# Reading a minibinder's interface with a GIY-YIG domain protein

The starting design is a 91-residue helical minibinder that lies against its target mainly through its first and third helices. That target is a GIY-YIG domain-containing protein from the Microgenomates group, possibly just one domain of it. Every structure here is generated by a model, and every binding effect is predicted from those structures rather than measured.

Target: MSWYLYITRCADGSLYTGITKNLVRRIREHNTDNKLGAKSLRYRRPVALAYYESFATQSEAARREKSIKRWTRKYKLKLIEGFILKNSC

Starting design: DEIKAMLYVGMMLEGRPVPVEKAAKVFSNLSDKEIDEQVRFIKLYSKKSKKAKKNAKKSSKRNLKYAKKNLSPEDAKGFIKFLEKVLKEVQ

Predicted starting complex, target first:
Amino acid sequence: MSWYLYITRCADGSLYTGITKNLVRRIREHNTDNKLGAKSLRYRRPVALAYYESFATQSEAARREKSIKRWTRKYKLKLIEGFILKNSC
Amino acid sequence: DEIKAMLYVGMMLEGRPVPVEKAAKVFSNLSDKEIDEQVRFIKLYSKKSKKAKKNAKKSSKRNLKYAKKNLSPEDAKGFIKFLEKVLKEVQ
Repeated sequence: MSWYLYITRCADGSLYTGITKNLVRRIREHNTDNKLGAKSLRYRRPVALAYYESFATQSEAARREKSIKRWTRKYKLKLIEGFILKNSC
Repeated sequence: DEIKAMLYVGMMLEGRPVPVEKAAKVFSNLSDKEIDEQVRFIKLYSKKSKKAKKNAKKSSKRNLKYAKKNLSPEDAKGFIKFLEKVLKEVQ
């Protein structure tokens, strides 16, 4: 069972970072469910998956989440760009 | 596969090139329900972003032409179905 760190690109162009055990369900919740989706995303949705990493444990994913949340937008975009290039080949 | 499909859809909305051969393989493994969910997502995103709407339509036209020309119908069936639904439903 894997934990995911993910970054979404919101409809307003902003970035959102989170963790989850079920990436597909969590993105669906953010986009479709006013109760289960993040409150901070309510007026920024829909959100599109831009980045993910898998981890064996919640603690590892949470540590990564805490680190990335402190990053500037510029550094988050660099992370996303490298990931997209890797997955485009 | 559904995670990869979401990633490729995100690329389309950003106007980025999609690896059509890989996307065709991923979408061939999706159910019709999963394909419809991706179409619904693009429709929702397009209502909120005119730039993303333009990007998705352009990408769908380009990728559809490529897939029909270069891939067997059997290998590309799911992806072609997806792209045709996007072009029909995203106006």

On the binder's first helix, I3, M6, L7 and M11 meet a largely hydrophobic target surface that includes L23, V24, I27, L49, A50, F83 and I84. On its third helix, F41 and Y45 cover the target's P46 to A48, while the binder's P19 and K22 reach the target's tail. Salt bridges join binder E2 and E37 to target R28, binder E14 to target R9, and binder R16 to target E81.

Each mutant carries one substitution in the binder and is compared with the parent, the best design up to that point.

## L7M

Judging by predicted binding, do we keep L7M or toss it? Toss it; computed binding worsens. In the first helix, leucine touches the target's A50, F83 and N87. Methionine misses A50, and binder M11 loses target I84 and N87. The unbranched chain may fill this hollow less well.

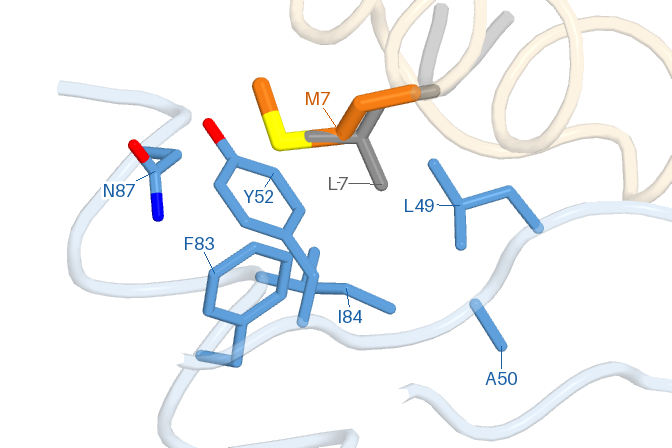
L7M near target A50, F83 and N87, with the old side chain gray, the new one orange and target residues blue. Here and below, any dashes link polar atoms that lie close in one sampled model; only those that persist from model to model count as bonds in the text.

## L7F

What is the expected binding outcome of L7F? Probably little change, so leucine stays. The ring retains leucine's partners and adds target Y52 and I84, but binder M11 suffers the same losses as before and binder E2 loses its salt bridge. Gains and losses may cancel. Retaining target A50 could be part of what separates phenylalanine from methionine.

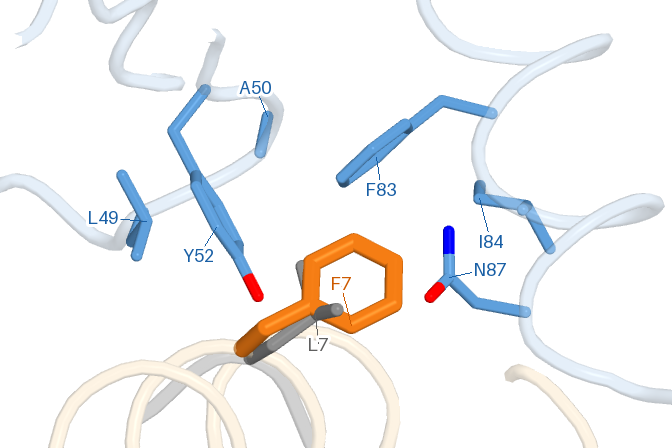
L7F among target A50, Y52, F83, I84 and N87.

## M6F

Is M6F worth making? Probably not; binding is predicted to fall. Both side chains reach from the first helix to target V24, I27 and L49, so the contacts do not explain the drop. Perhaps flexible methionine follows this surface better than a rigid ring can.

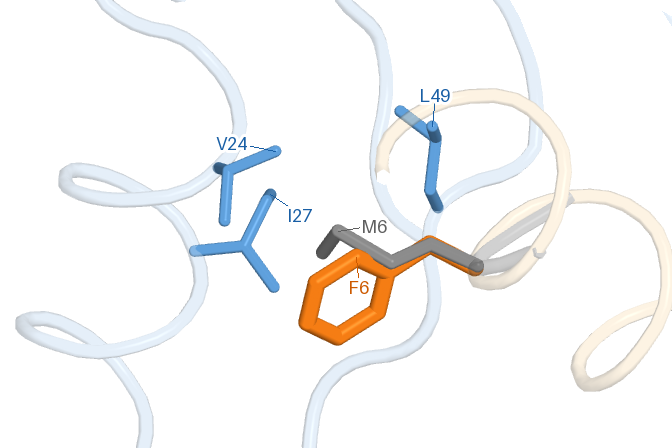
M6F beside target V24, I27 and L49.

## F41W

Would you class F41W as raising, lowering or preserving predicted affinity? Lowering it. On the third helix, phenylalanine lies over target P46, V47 and A48. Tryptophan turns instead toward the more polar R28, N31 and T32 of the target, and binder M6 loses target L49, among other shifts. The larger ring seems not to fit the original site.

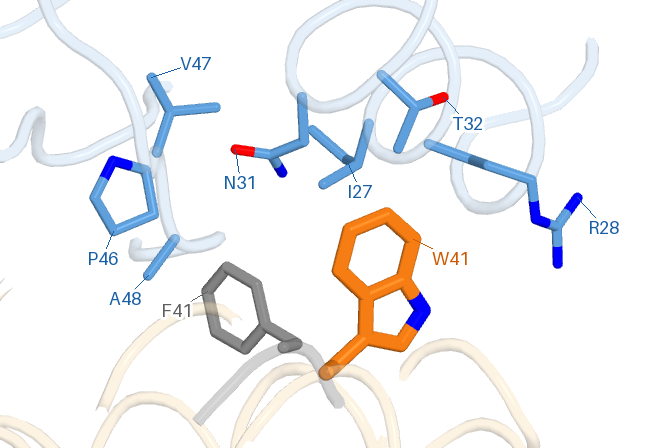
F41W with target R28, N31, T32, P46, V47 and A48.

## P17L

Is the P17L mutant predicted to bind more tightly than the parent? No, about as tightly, and it is not adopted. In the loop after the first helix, proline and leucine alike only graze target S88, so the added hydrocarbon has little to bury itself against.

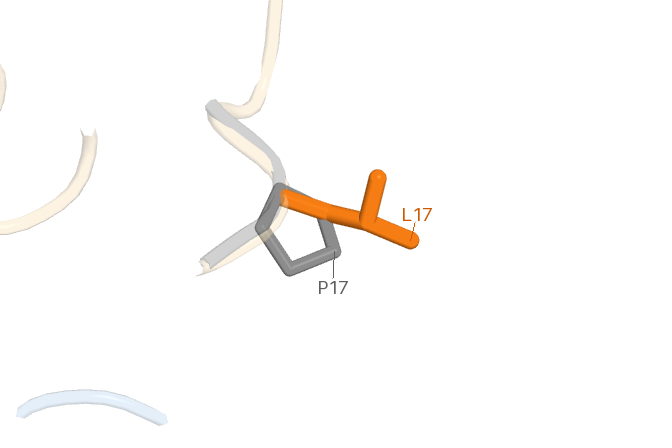
P17L, with no target residue close enough to be drawn.

## L13Q

Does L13Q compromise predicted binding? No, it roughly matches the parent, which stays. This first-helix position just brushes target A48 with either side chain. So marginal a contact apparently tolerates a polar amide as well as a hydrophobic group.

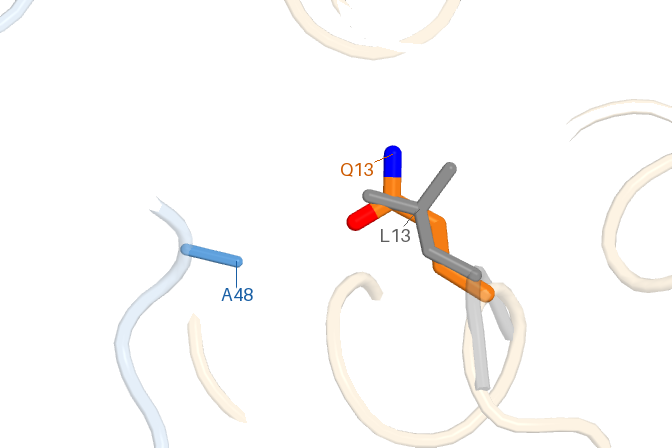
L13Q near target A48.

## E14R

On predicted binding, is E14R one to keep or to toss? Either; computed binding hardly moves, and the parent stands. Glutamate, at the end of the first helix, pairs with target R9. Arginine still touches R9 but forfeits the salt bridge, while binder R16 no longer sits near that like charge. The bridge may be worth little, or its loss may be offset.

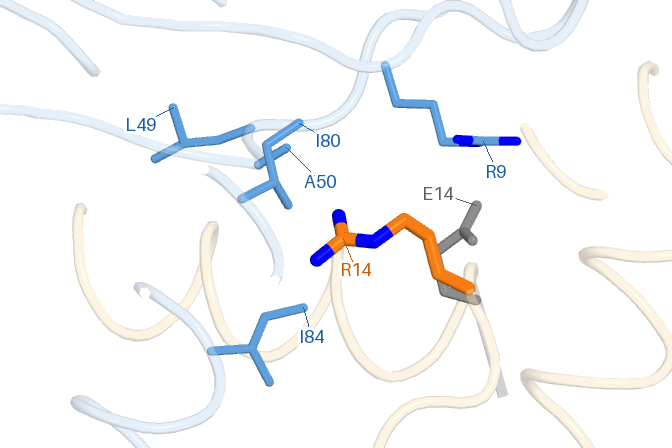
E14R with target R9, L49, A50, I80 and I84.

## P17V

What should we expect of P17V? Probably unchanged binding, so proline remains. Valine skims target S88 just as proline does. As with leucine here, binder M11 loses target N87 at no evident cost, and this loop position seems fairly indifferent to its side chain.

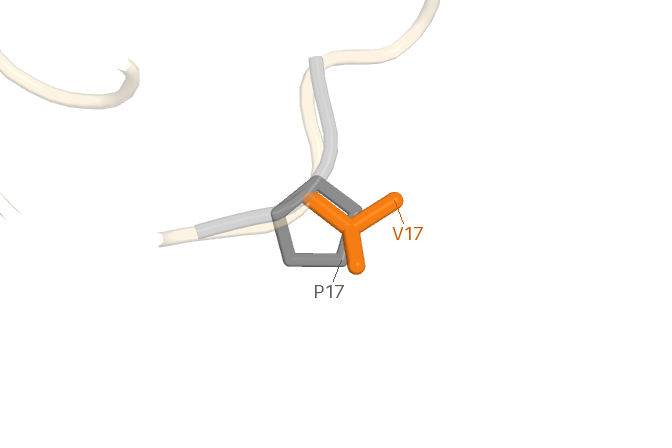
P17V, with no target residue near enough to show.

## K48V

Is K48V worth a place in the binder? Not for binding; no real change is expected, and lysine stays. From the third helix, both residues rest against target P46, suggesting that this contact needs only some hydrocarbon. Binder E2 also loses its bridge to target R28 without an apparent penalty.

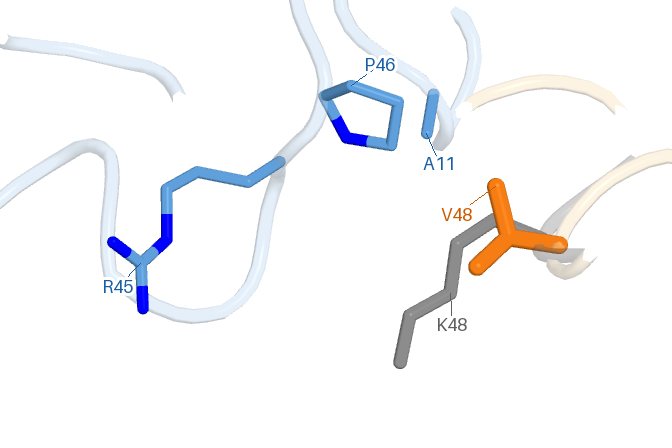
K48V beside target A11, R45 and P46.

## P19E

Is P19E predicted to be affinity-enhancing, affinity-reducing or neutral? Affinity-reducing. The loop proline sits against target S88, whereas glutamate makes only glancing contact with S88 and C89. Binder L7 and M11 also lose target N87. Proline's compact, backbone-restraining ring may help seat this region against the target's tail.

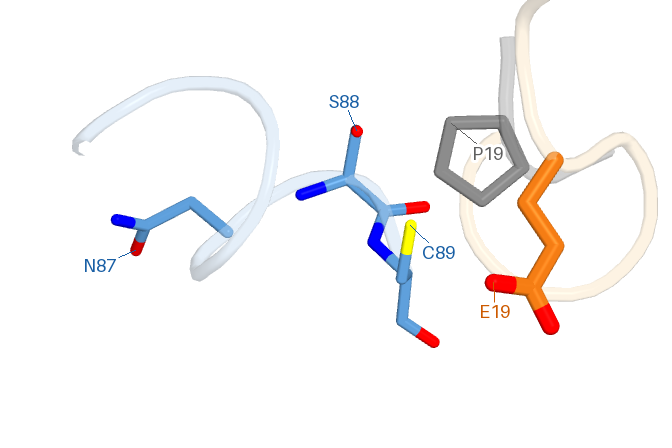
P19E near target N87, S88 and C89.

## V18L

Does V18L bind more tightly than the parent in the model? Yes, more tightly, and it becomes the new parent. Neither residue at this loop position touches the target steadily, and binder M11 even loses target N87, so the contacts leave the gain unexplained. Better packing within the binder is one possibility.

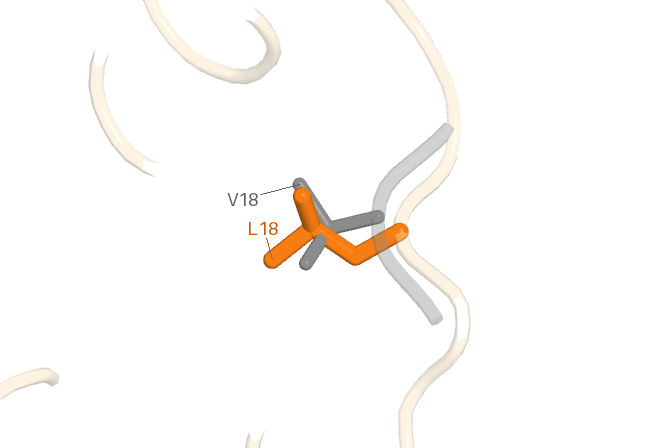
V18L, with no target residue close enough to appear.

## Y45D

Does Y45D compromise binding in the prediction? Yes, severely. In the parent, this third-helix tyrosine hydrogen-bonds to the backbone of target C10 and covers target A11, P46, V47 and A48. Aspartate retains only P46, and binder F41 loses target V47. A short, charged side chain presumably can neither cover this nonpolar patch nor reach the backbone beyond it.

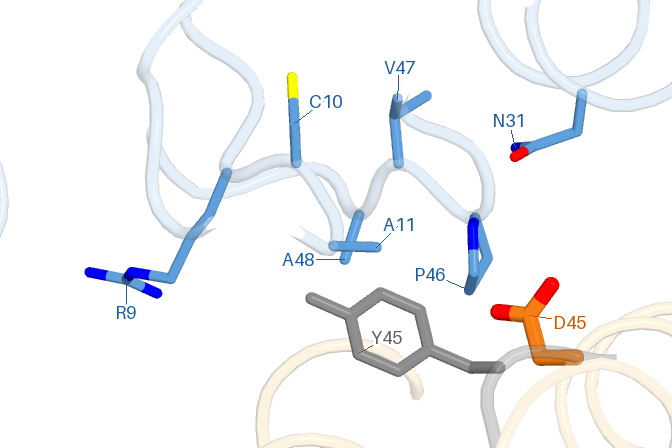
Y45D with target C10, A11, P46, V47 and A48.

## E74K

Going by computed binding, should E74K be kept or tossed? Either; predicted binding is essentially unaffected, and glutamate stays. The position lies in the fifth helix and has no steady target contact with either charge, which probably explains the indifference.

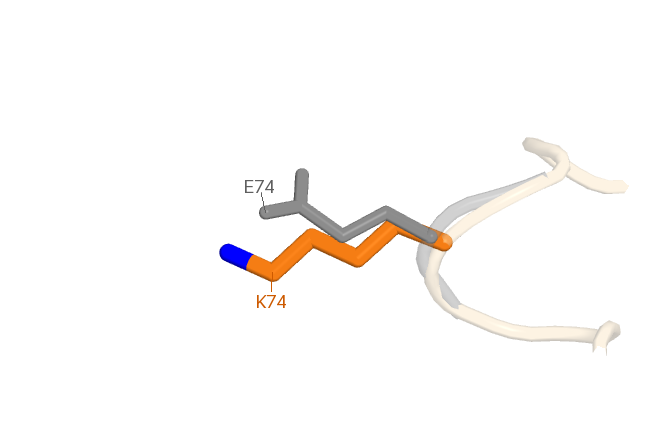
E74K, with no target residue within drawing range.

## L44F

What binding outcome is expected for L44F? Probably diminished binding. In the parent, this third-helix leucine only grazes target P46. Phenylalanine engages target N31, R45 and P46, but binder Y45 loses its hydrogen bond to target C10. The extra bulk may disturb a more valuable neighbor, so added contact need not mean a better interface.

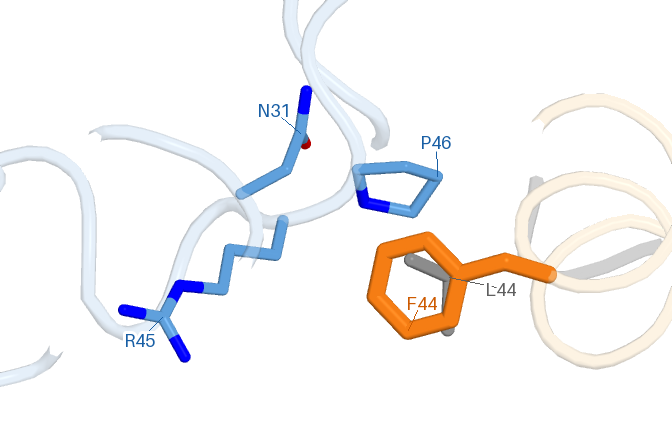
L44F beside target N31, R45 and P46.

## E14A

Is E14A worth trying? Probably, yes. A gain in binding is predicted, and this mutant becomes the parent. Alanine gives up the salt bridge and hardly reaches target R9. Meanwhile, binder P17 gains a backbone hydrogen bond to target S88, and binder Y45 settles against target C10.

Binder R16 also leaves the vicinity of target R9, but that happens with E14R too, without a gain. A plausible reading is that a small, uncharged, helix-favoring residue lets its neighbors seat better than either long, charged one does.

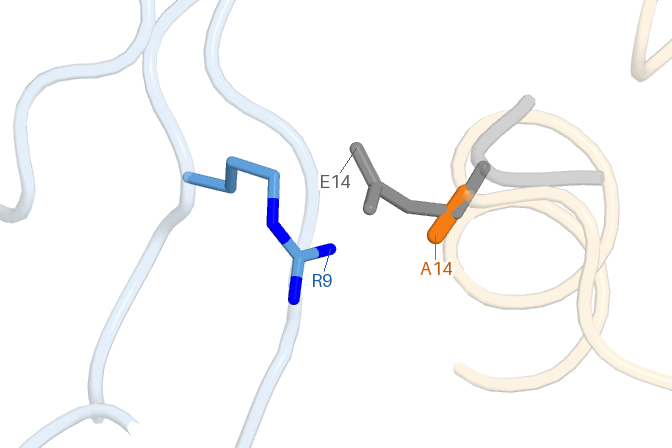
E14A near target R9.

## M11T

How would you classify M11T by predicted affinity? As affinity-reducing. In the current parent, methionine extends from the first helix to target I84 and S88; threonine reaches only I84. The hydrogen bonds from binder K4 to target N87 and binder P17 to target S88 disappear, as does binder F41's contact with target N31. Methionine's length probably helps hold this arrangement together.

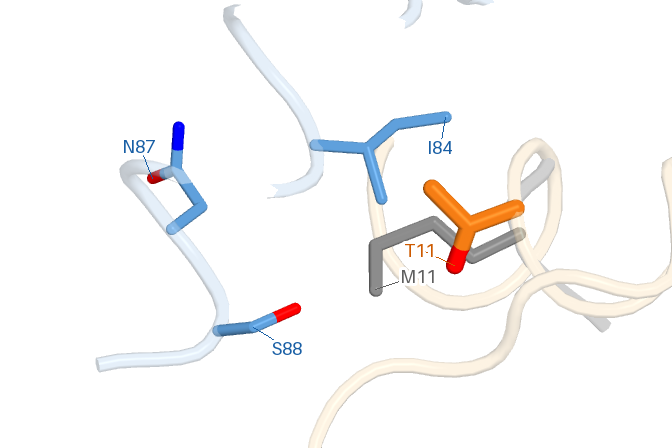
M11T with target I84, N87 and S88.

## P19F

Is P19F expected to bind more tightly than the parent? No, far less tightly. Proline now lies against target N87 and S88, while phenylalanine shifts to S88 and C89. The same hydrogen bonds and binder F41 contact vanish as with M11T. Since charged and aromatic replacements both fare worse, proline's shape and backbone constraint are the likely assets.

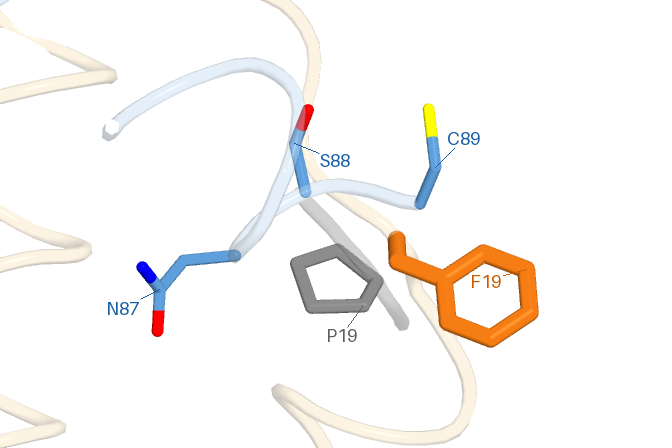
P19F near target N87, S88 and C89.

## E2M

Does E2M compromise modelled binding? No, it is a predicted improvement and is carried forward. At the start of the first helix, glutamate touches target V24 and forms a salt bridge with target R28. Methionine keeps V24 and drops the bridge, while binder E37 now lies against R28 as well as pairing with it. A nonpolar chain may suit valine better, with E37 enough to answer the arginine's charge.

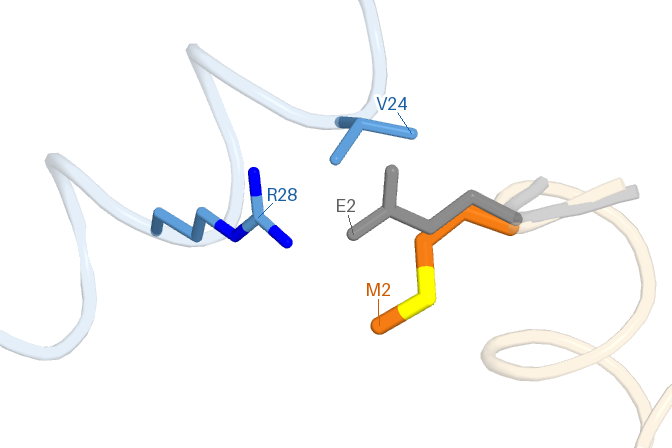
E2M beside target V24 and R28.

## The resulting design

The best design combines V18L, E14A and E2M. Its predicted binding is far better than that of the starting design, and its interface is modelled with confidence.

Final design: DMIKAMLYVGMMLAGRPLPVEKAAKVFSNLSDKEIDEQVRFIKLYSKKSKKAKKNAKKSSKRNLKYAKKNLSPEDAKGFIKFLEKVLKEVQ

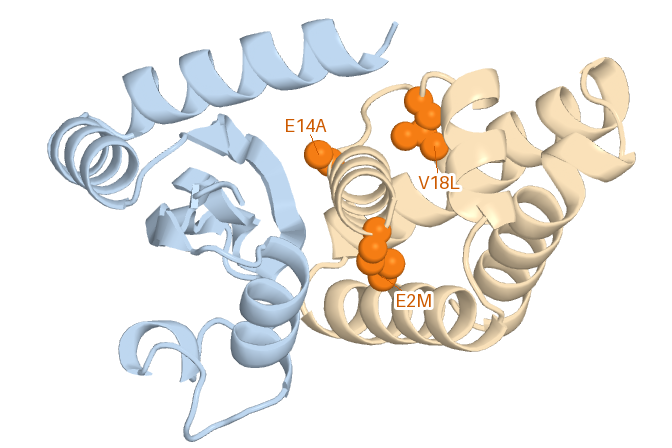
The whole final complex, with the target pale blue, the binder pale orange and the side chains that differ from the start as orange spheres.

## What this target wants from a binder

The predictions favor hydrophobic side chains of well-matched shape along the binder's first helix: methionine at 2 against target V24, methionine at 6 against target V24, I27 and L49, leucine or phenylalanine at 7 over target A50 and F83, and a long methionine at 11 reaching target I84 and S88.

On the third helix, they favor F41 over the target's P46 to A48, and especially Y45, which combines ring contact with hydrogen bonding to the target's backbone. Near the binder's loop, they favor a small residue at 14, leucine at 18 and proline at 19. Binder positions 13, 17, 48 and 74 tolerate the substitutions tried.

The predictions argue against bulkier rings at binder positions 6, 41 and 44, against shortening 11 or 45, against methionine at 7, and against replacing P19. Salt bridges need individual judgment: those from binder R16 and E37 persist untested, while those from E2 and E14 give way to uncharged residues with better predicted binding.